Designing a minibinder against an ECF sigma factor

The target is an RNA polymerase sigma-70 factor of the ECF subfamily from Hyphomicrobiales, one of the proteins that direct bacterial RNA polymerase to particular promoters. The site is mostly helical, running from target Arg77 through a loop at Gly92 to Ile96 and on to patches as far along as Arg165.

Target sequence: MSAKIVRLLESFLQMKPQLLAVTRQRRVDRSLADDLIQESWVKVQTAVSDQNIENLAGYVHRTLSNTTLDHLRREKRRREIDAEVQDILSEGTYDISPERAVMAREMLEVVTEALNAMPERSRRIFLMNRIDGLSHRKIAALEGISEEAVYYHIRRVLERLATARAELEW

The starting binder has 81 residues and meets this site with three helices.

Starting sequence: DDDDDDDDDDEAEFSRALSHGKFVLFAFGPDGSDETVRQLLRPVYDYVAYVARESGISRERFREEVRELFREFFERRRRLR

Backbone model:
């Protein structure tokens, strides 16, 4: 057991310069490269525990390459989102007329009142899904009901909120 | 100094406005069309901006909180695709 892990760690240390070269090839900075190499090594340790890997060096390089590419894709997407948000914010008028403020407040209040009129369980399930971001499966476990019942609760709330939205003529 | 209790009420009012805006955005927007999203972002921005101004929240703080709200929203929207 610890002899196997010691050998894996020794292999990692011997491979680290090569792994840094892979990350440099993709233009990542050194701090990020160290993090990606560590993440990749954790994945390799897990895989080695579960199965025999005949070409460990090849597997480590492939795992690092995939991990690095996934991170770069996520980072590109994050920058695109940040640019879109910055464009919205740079439109940047603080000349909010009292009329616009009242209309915006009324919109939010109508939606909140519609949600508050729903049965407590449906409201709770909806908020877990929409605000907390919990999956239907996790909500079903927490509430002690089927995933189908979770879906039904959420659909009922969405239908009520859609009616409330239509009243505001969005 | 004299505004410590008022500052707590102002913080609560601003926090509620942010939560309110988040609730509306996340209830309708992640699944919505691009047009629906644009129709939601501006009223939410306007409402939160109005409450921030009335509550004495600094412009810089307001912009950072709304930036994070919109960033979180677009991240959620992307994950649904």
């Amino acid at each position: 057991m610890s002899a196997k892990i010691v050998r894996l760690l020794e292999s990692f240390l011997q491979m680290k310069p090569q792994l840094l070269a892979v990350t440099r090839q993709r233009r990542v900075d050194r701090s990020l490269a160290d993090d990606l190499i560590q993440e990749s090594w954790v994945k390799v340790q897990t895989a080695v525990s579960d199965q025999n890997i005949e070409n460990l060096a090849g597997y480590v390089h492939r795992t690092l390459s995939n991990t690095t590419l996934d991170h770069l894709r996520r980072e590109k997407r994050r920058r695109e989102i940040d640019a879109e948000v910055q464009d919205i914010l740079s439109e940047g008028t603080y000349d909010i007329s009292p009329e616009r403020a009242v209309m915006a407040r009324e919109m939010l209040e109508v939606v909140t009142e519609a949600l508050n009129a729903m049965p407590e369980r449906s409201r709770r399930i909806f908020l877990m899904n929409r605000i907390d971001g919990l999956s239907h499966r996790k909500i079903a476990a927490l509430e002690g009901i089927s995933e189908e019942a979770v879906y039904y609760h959420i659909r009922r709330v969405l239908e009520r909120l859609a009616t409330a939205r239509a009243e505001l003529e969005w | 100094d004299d505004d410590d209790d008022d500052d707590d009420d102002d913080e609560a009012e601003f926090s509620r406005a942010l939560s309110h805006g988040k609730f509306v955005l996340f209830a309708f927007g992640p699944d919505g069309s691009d047009e629906t999203v644009r129709q939601l972002l501006r009223p939410v921005y306007d409402y939160v901006a109005y409450v921030a101004r009335e509550s004495g929240i600094s412009r810089e703080r307001f912009r950072e909180e709304v930036r994070e709200l919109f960033r979180e929203f677009f991240e959620r929207r992307r994950r649904l695709r």

All structures and binding effects here are model predictions, not experimental findings. Each variant is built on the best design so far, the current lead, and compared with it. Substitutions are always in the binder, and the residues they contact belong to the target.

1. F74Y alters a helix 3 phenylalanine that rests against Ile81, Glu84, Val85 and Ile88. Predicted binding is unchanged, so the starting design remains the current lead. Tyrosine keeps these neighbours except Ile88, and its hydroxyl finds no hydrogen bond that might offer an advantage.

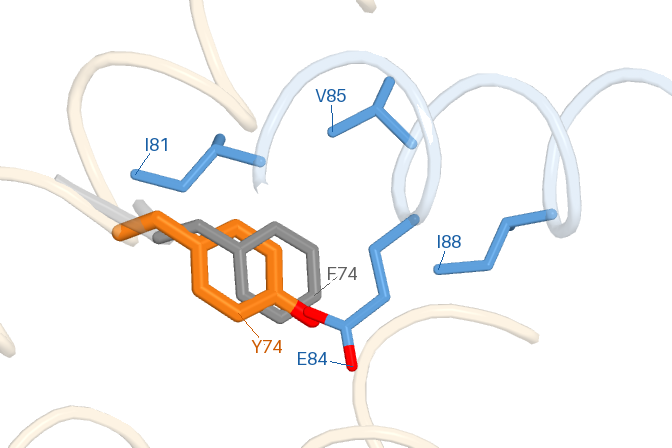
F74Y beside target Ile81, Glu84, Val85 and Ile88, with the old side chain gray, the new one orange and target residues blue. In every panel, a dashed line is a polar contact in that particular model; the discussion ignores those that don't recur across predictions.

2. Y47F and R78L come together. In helix 2, Tyr47 lies against Ala104, Arg105 and Leu108, while Arg78 in helix 3 sits by the like-charged Arg77. The variant ranks far worse and is dropped. It has no reliable modelled pose, so contacts cannot explain the loss or assign it to either substitution.

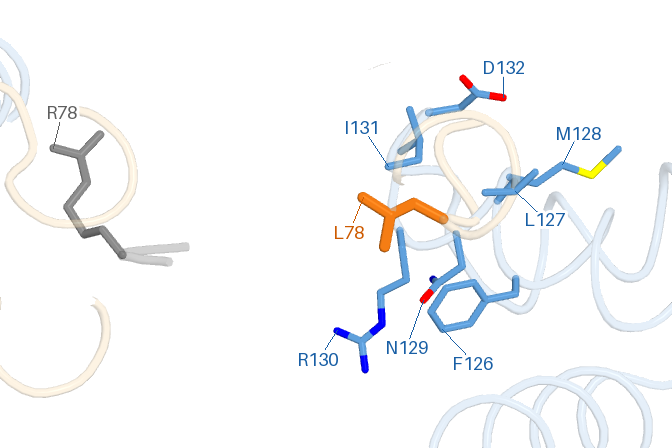
R78L laid onto the earlier design's pose, with target Phe126 through Asp132.

3. Y45W replaces a helix 2 tyrosine touching Leu89, and R71Y replaces a helix 3 arginine salt-bridged to Asp82. The pair is predicted to be harmless but is not kept. Trp45 meets Ile88 instead, while Tyr71 hydrogen-bonds to Asp82 and touches Arg78 and Ile81. Binder Arg67 picks up a salt bridge to Asp82, which may compensate for the lost one.

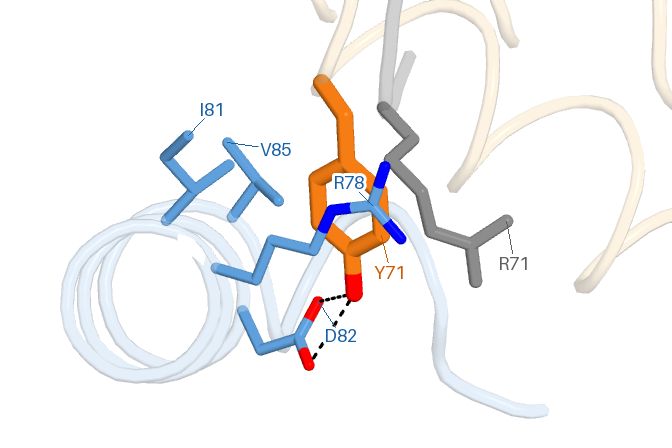
R71Y with target Arg78, Ile81, Asp82 and Val85.

4. K22M changes a helix 1 lysine that only grazes Ile131, and F70W enlarges a helix 3 ring seated on Val85 and Ile88. Predicted binding is reduced, and the current lead stands. The complex cannot be modelled with confidence. Tryptophan may be too bulky here, but that is a guess, and K22M could also be responsible.

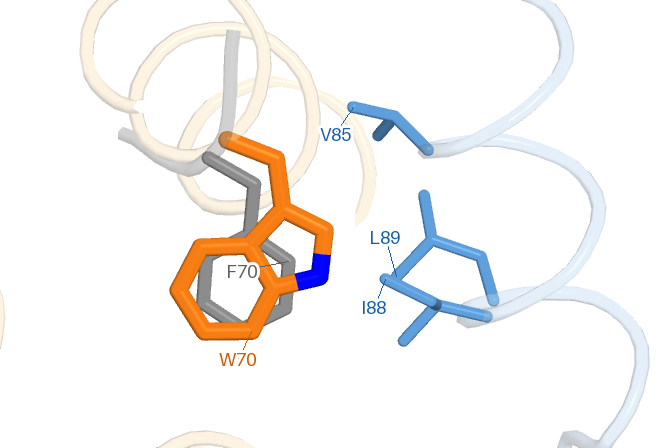
F70W overlaid on the earlier design's pose, with target Val85, Ile88 and Leu89.

5. F28M is paired with P43A. Phe28 in helix 1 contacts Val111, Leu161, Arg165 and Trp170, and Pro43 in helix 2 contacts Ala104 and Met107. This variant ranks better and becomes the current lead. Met28 keeps the ring's partners except Trp170, and Ala43 keeps those of proline. Flexible methionine may fit the hydrophobic patch more easily, or alanine may steady the helix by restoring a backbone hydrogen-bond donor. Their effects cannot be separated.

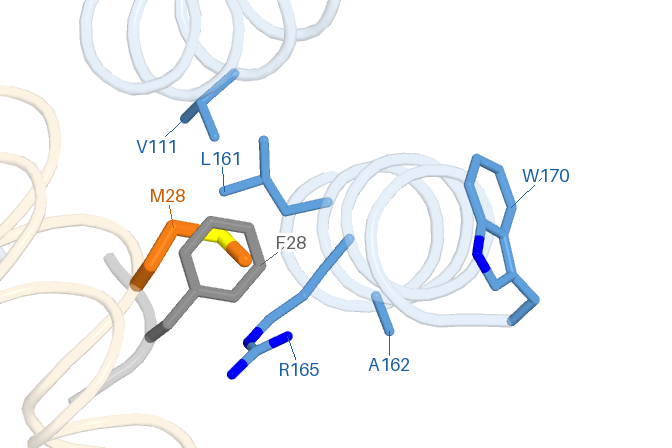
F28M with target Val111, Leu161, Ala162, Arg165 and Trp170.

6. R59K and R79P both fall in helix 3, where Arg59 leans on Tyr94 and Arg79 just brushes Gly133. The ranking holds level, and neither is carried forward. Lys59 still reaches Tyr94, and Pro79 has only a glancing contact with Arg77. Proline usually disrupts helices, but probably costs little so near the chain's end.

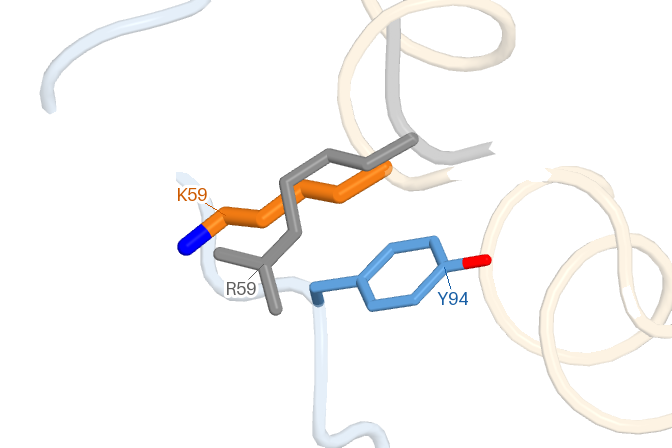
R59K beside target Tyr94.

7. R53N shortens a helix 2 arginine that touches Tyr94 and forms a salt bridge with Asp95. Predicted binding is unchanged, as is the current lead. Asn53 loses the salt bridge but stays against Tyr94 and makes a backbone hydrogen bond to it, as does binder Ala52. These bonds to the loop may offset the lost charge pair.

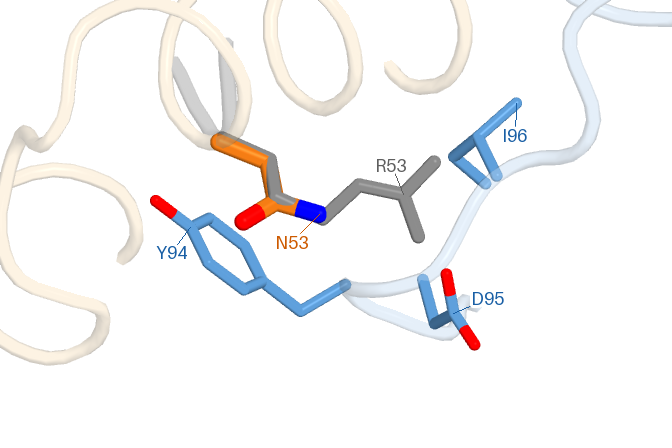
R53N with target Tyr94, Asp95 and Ile96.

8. E75D and R78Q alter the end of helix 3. Glu75 touches Ile81, and in the current lead Arg78 contacts Arg77 and Ile81 and forms salt bridges with Glu80 and Glu84. The pair is predicted to be harmless, and is set aside. Asp75 hardly reaches Ile81, and Gln78 retains only Arg77. These salt bridges appear dispensable, perhaps because water competes for them.

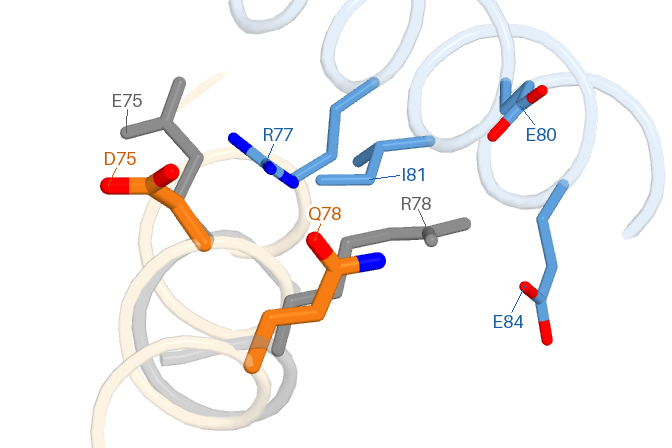
R78Q and E75D with target Arg77, Glu80, Ile81 and Glu84.

9. Y45R puts a charge in helix 2, where tyrosine lies against Leu89 and Gly92. The variant ranks about the same and is not adopted. Arg45 keeps both contacts, hydrogen-bonds to the backbone of Ile88 and forms a salt bridge with Glu91. It also approaches Arg100, whose repulsion may cancel those gains.

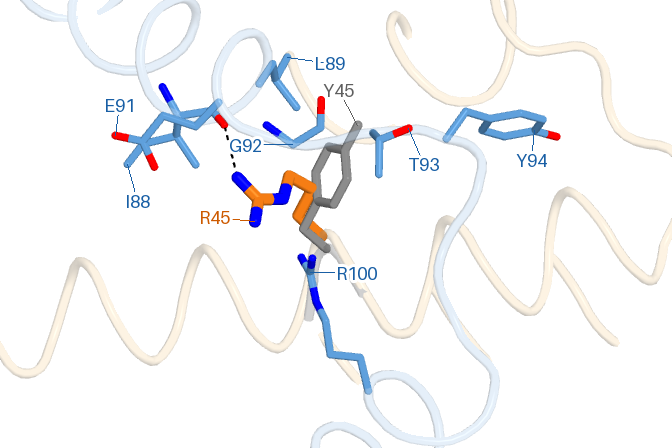
Y45R with target Ile88, Leu89, Glu91, Gly92 and Arg100.

10. R53K and R63K exchange arginines for lysines. Arg53 contacts Tyr94 and Asp95, while Arg63 in helix 3 rests on Leu89 and hydrogen-bonds to its backbone. Predicted binding does not shift, so the current lead stays. Lys53 preserves the Asp95 salt bridge and adds a backbone hydrogen bond to Tyr94. Lys63 all but loses Leu89, suggesting that this contact is minor or compensated.

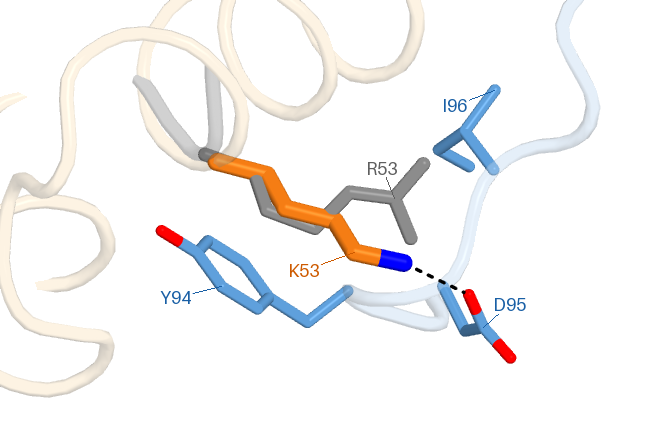
R53K with target Tyr94, Asp95 and Ile96.

11. A27I enlarges a helix 1 alanine touching Phe126, and F74L shrinks the ring against Ile81, Glu84, Val85 and Ile88. Together they are predicted to strengthen binding, and both enter the current lead. Ile27 reaches Val111, Ile131 and Leu161 as well as Phe126, whereas Leu74 keeps only Ile81 and Glu84. Better filling of the hydrophobic pocket by isoleucine is a plausible explanation, though neither substitution is tested alone.

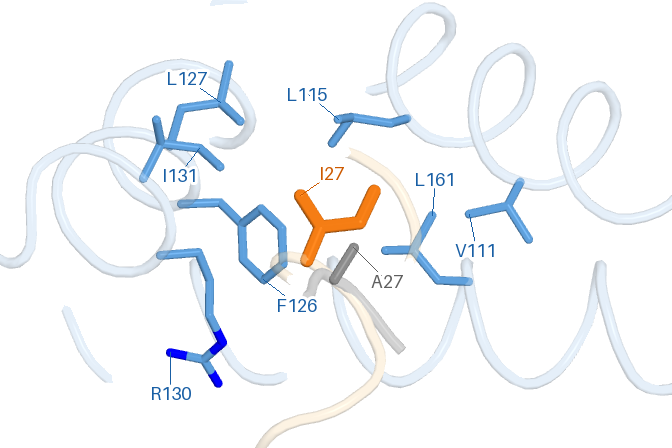
A27I with target Val111, Leu115, Phe126, Leu127, Ile131 and Leu161.

12. D31H and D46N each remove a negative charge. Asp31 in helix 1 forms a salt bridge with Arg130 and touches Leu158, and Asp46 in helix 2 forms one with Arg100 and touches Ile96. The variant ranks worse and is discarded. His31 hydrogen-bonds to Arg130 and Asn46 stays on Ile96, but both salt bridges vanish, as does binder Thr36's hydrogen bond to Arg165. At least one of these target arginines probably prefers an acidic partner.

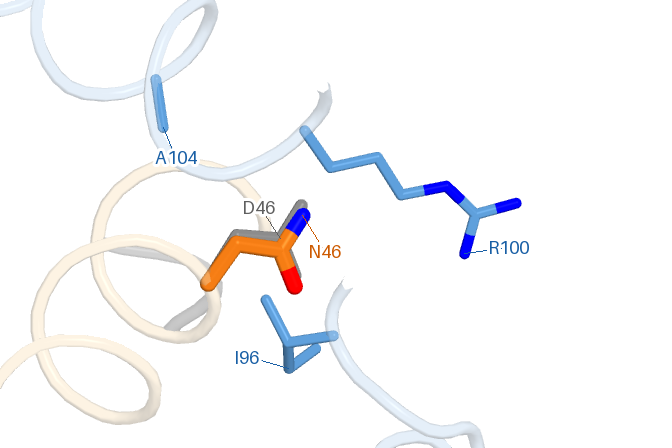
D46N with target Ile96, Arg100 and Ala104.

13. H20W changes a helix 1 histidine that lies against Leu108 and Glu109 and hydrogen-bonds to Thr112 and the Leu108 backbone. Predicted binding is improved, making this the current lead. Trp20 gives up the backbone bond but keeps the other contacts and extends to Arg105. Its larger ring probably covers more of the target helix while still offering an NH to Thr112.

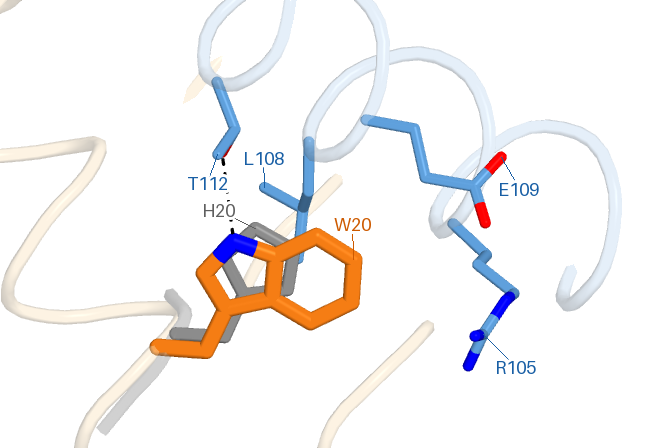
H20W with target Arg105, Leu108, Glu109 and Thr112.

14. Q39N shortens a helix 2 glutamine hydrogen-bonded to Arg165, and F70E replaces the ring on Val85 and Ile88 with an acid. The combination is predicted to be harmful and is not kept. Asn39 loses Arg165 and touches Trp170. Glu70 loses Ile88 and sits near the like-charged Asp82. The missing hydrogen bond, the poorer packing and the repulsion could each contribute.

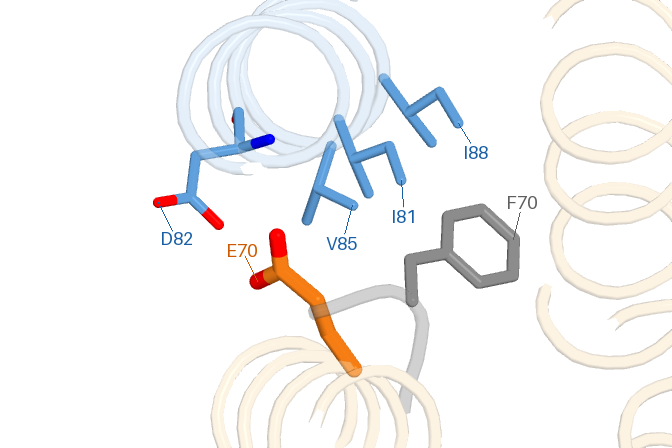
F70E with target Ile81, Asp82, Val85 and Ile88.

15. Q39R and F70L revisit the glutamine bonded to Arg165 and the phenylalanine on Val85 and Ile88. Predicted binding is reduced, leaving the current lead in place. Leu70 keeps both neighbours and adds Leu89, while Arg39 leaves Arg165 for Glu169. Binder Ile27 also loses Leu161. The lost Arg165 hydrogen bond is common to this variant and the previous one, but so is the loss of the ring, and either may matter.

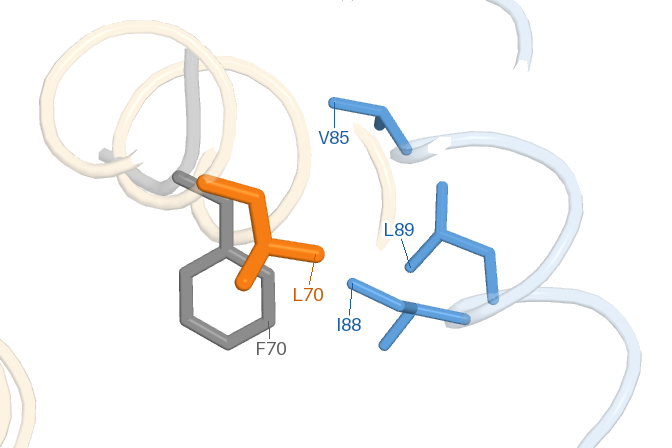
F70L with target Val85, Ile88 and Leu89.

16. W20M replaces the tryptophan spanning Arg105, Leu108, Glu109 and Thr112, and A49S alters a helix 2 alanine that skims Thr93, Tyr94 and Ile96. The variant ranks far worse and is dropped. Met20 retains only Leu108 and Glu109, while Ser49 hydrogen-bonds to the Tyr94 backbone. Losing the broad ring and its bond to Thr112 is the likelier cause, given variant 13, although serine may contribute.

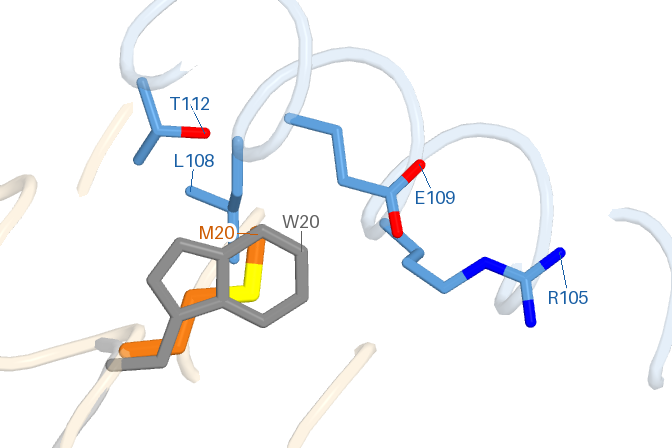
W20M with target Arg105, Leu108, Glu109 and Thr112.

17. R71L removes the helix 3 arginine that forms a salt bridge with Asp82. Predicted binding is unchanged, and the substitution is not retained. Leu71 simply rests against Asp82. In agreement with variant 3, position 71 does not seem to need a charge.

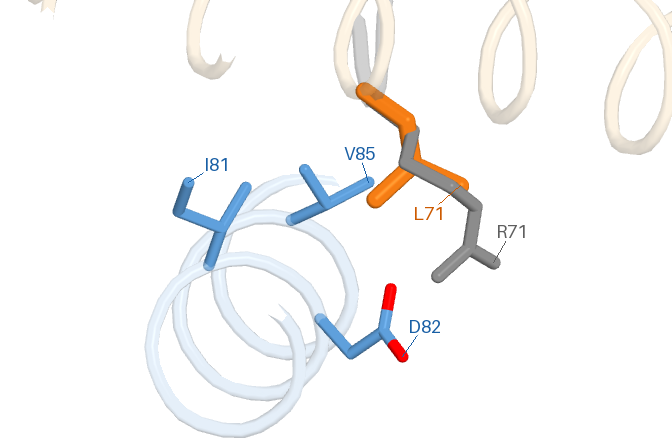
R71L with target Ile81, Asp82 and Val85.

The best design is variant 13, which carries H20W, A27I, F28M, P43A and F74L. It ranks far better than the start, and its interface is predicted with confidence.

Final sequence: DDDDDDDDDDEAEFSRALSWGKFVLFIMGPDGSDETVRQLLRAVYDYVAYVARESGISRERFREEVRELFREFLERRRRLR

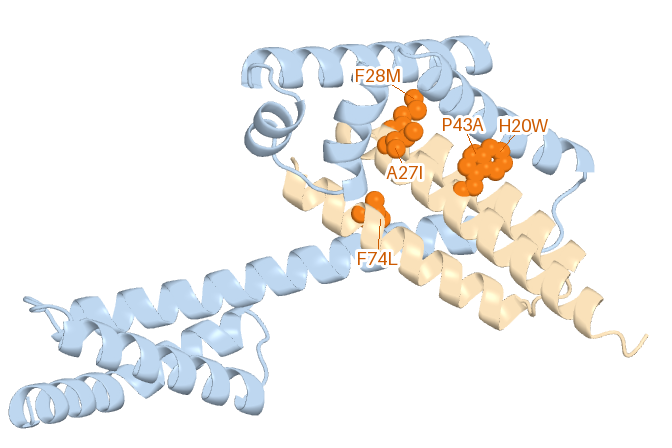
The final complex, with the target pale blue, the binder pale orange and side chains that differ from the start as orange spheres.

The predictions favor a binder whose first helix fills the target's hydrophobic surface around Leu108, Val111, Phe126, Ile131 and Leu161. The clearest preference is for a large aromatic hydrogen-bond donor, tryptophan, at binder position 20. Branched isoleucine at 27 and flexible methionine at 28 also fit, though their support comes from pairs with Leu74 and Ala43, respectively.

Around this core, the predictions favor keeping binder Asp31 and Asp46 opposite target Arg130 and Arg100, binder Gln39 within reach of target Arg165, and binder Phe70 on target Val85 and Ile88. Binder Tyr47, which hydrogen-bonds to target Arg105 in the final model, is also safer left alone. All of these rest on paired substitutions, so their individual importance is uncertain.

Binder positions 45, 53, 59, 63, 71 and 74 tolerate a range of changes, and the salt bridges from 53, 71 and 78 appear optional. The changes to avoid, by these predictions, are trading the ring at 20 for a slimmer side chain, neutralizing both aspartates, and placing an acid at 70 beside target Asp82.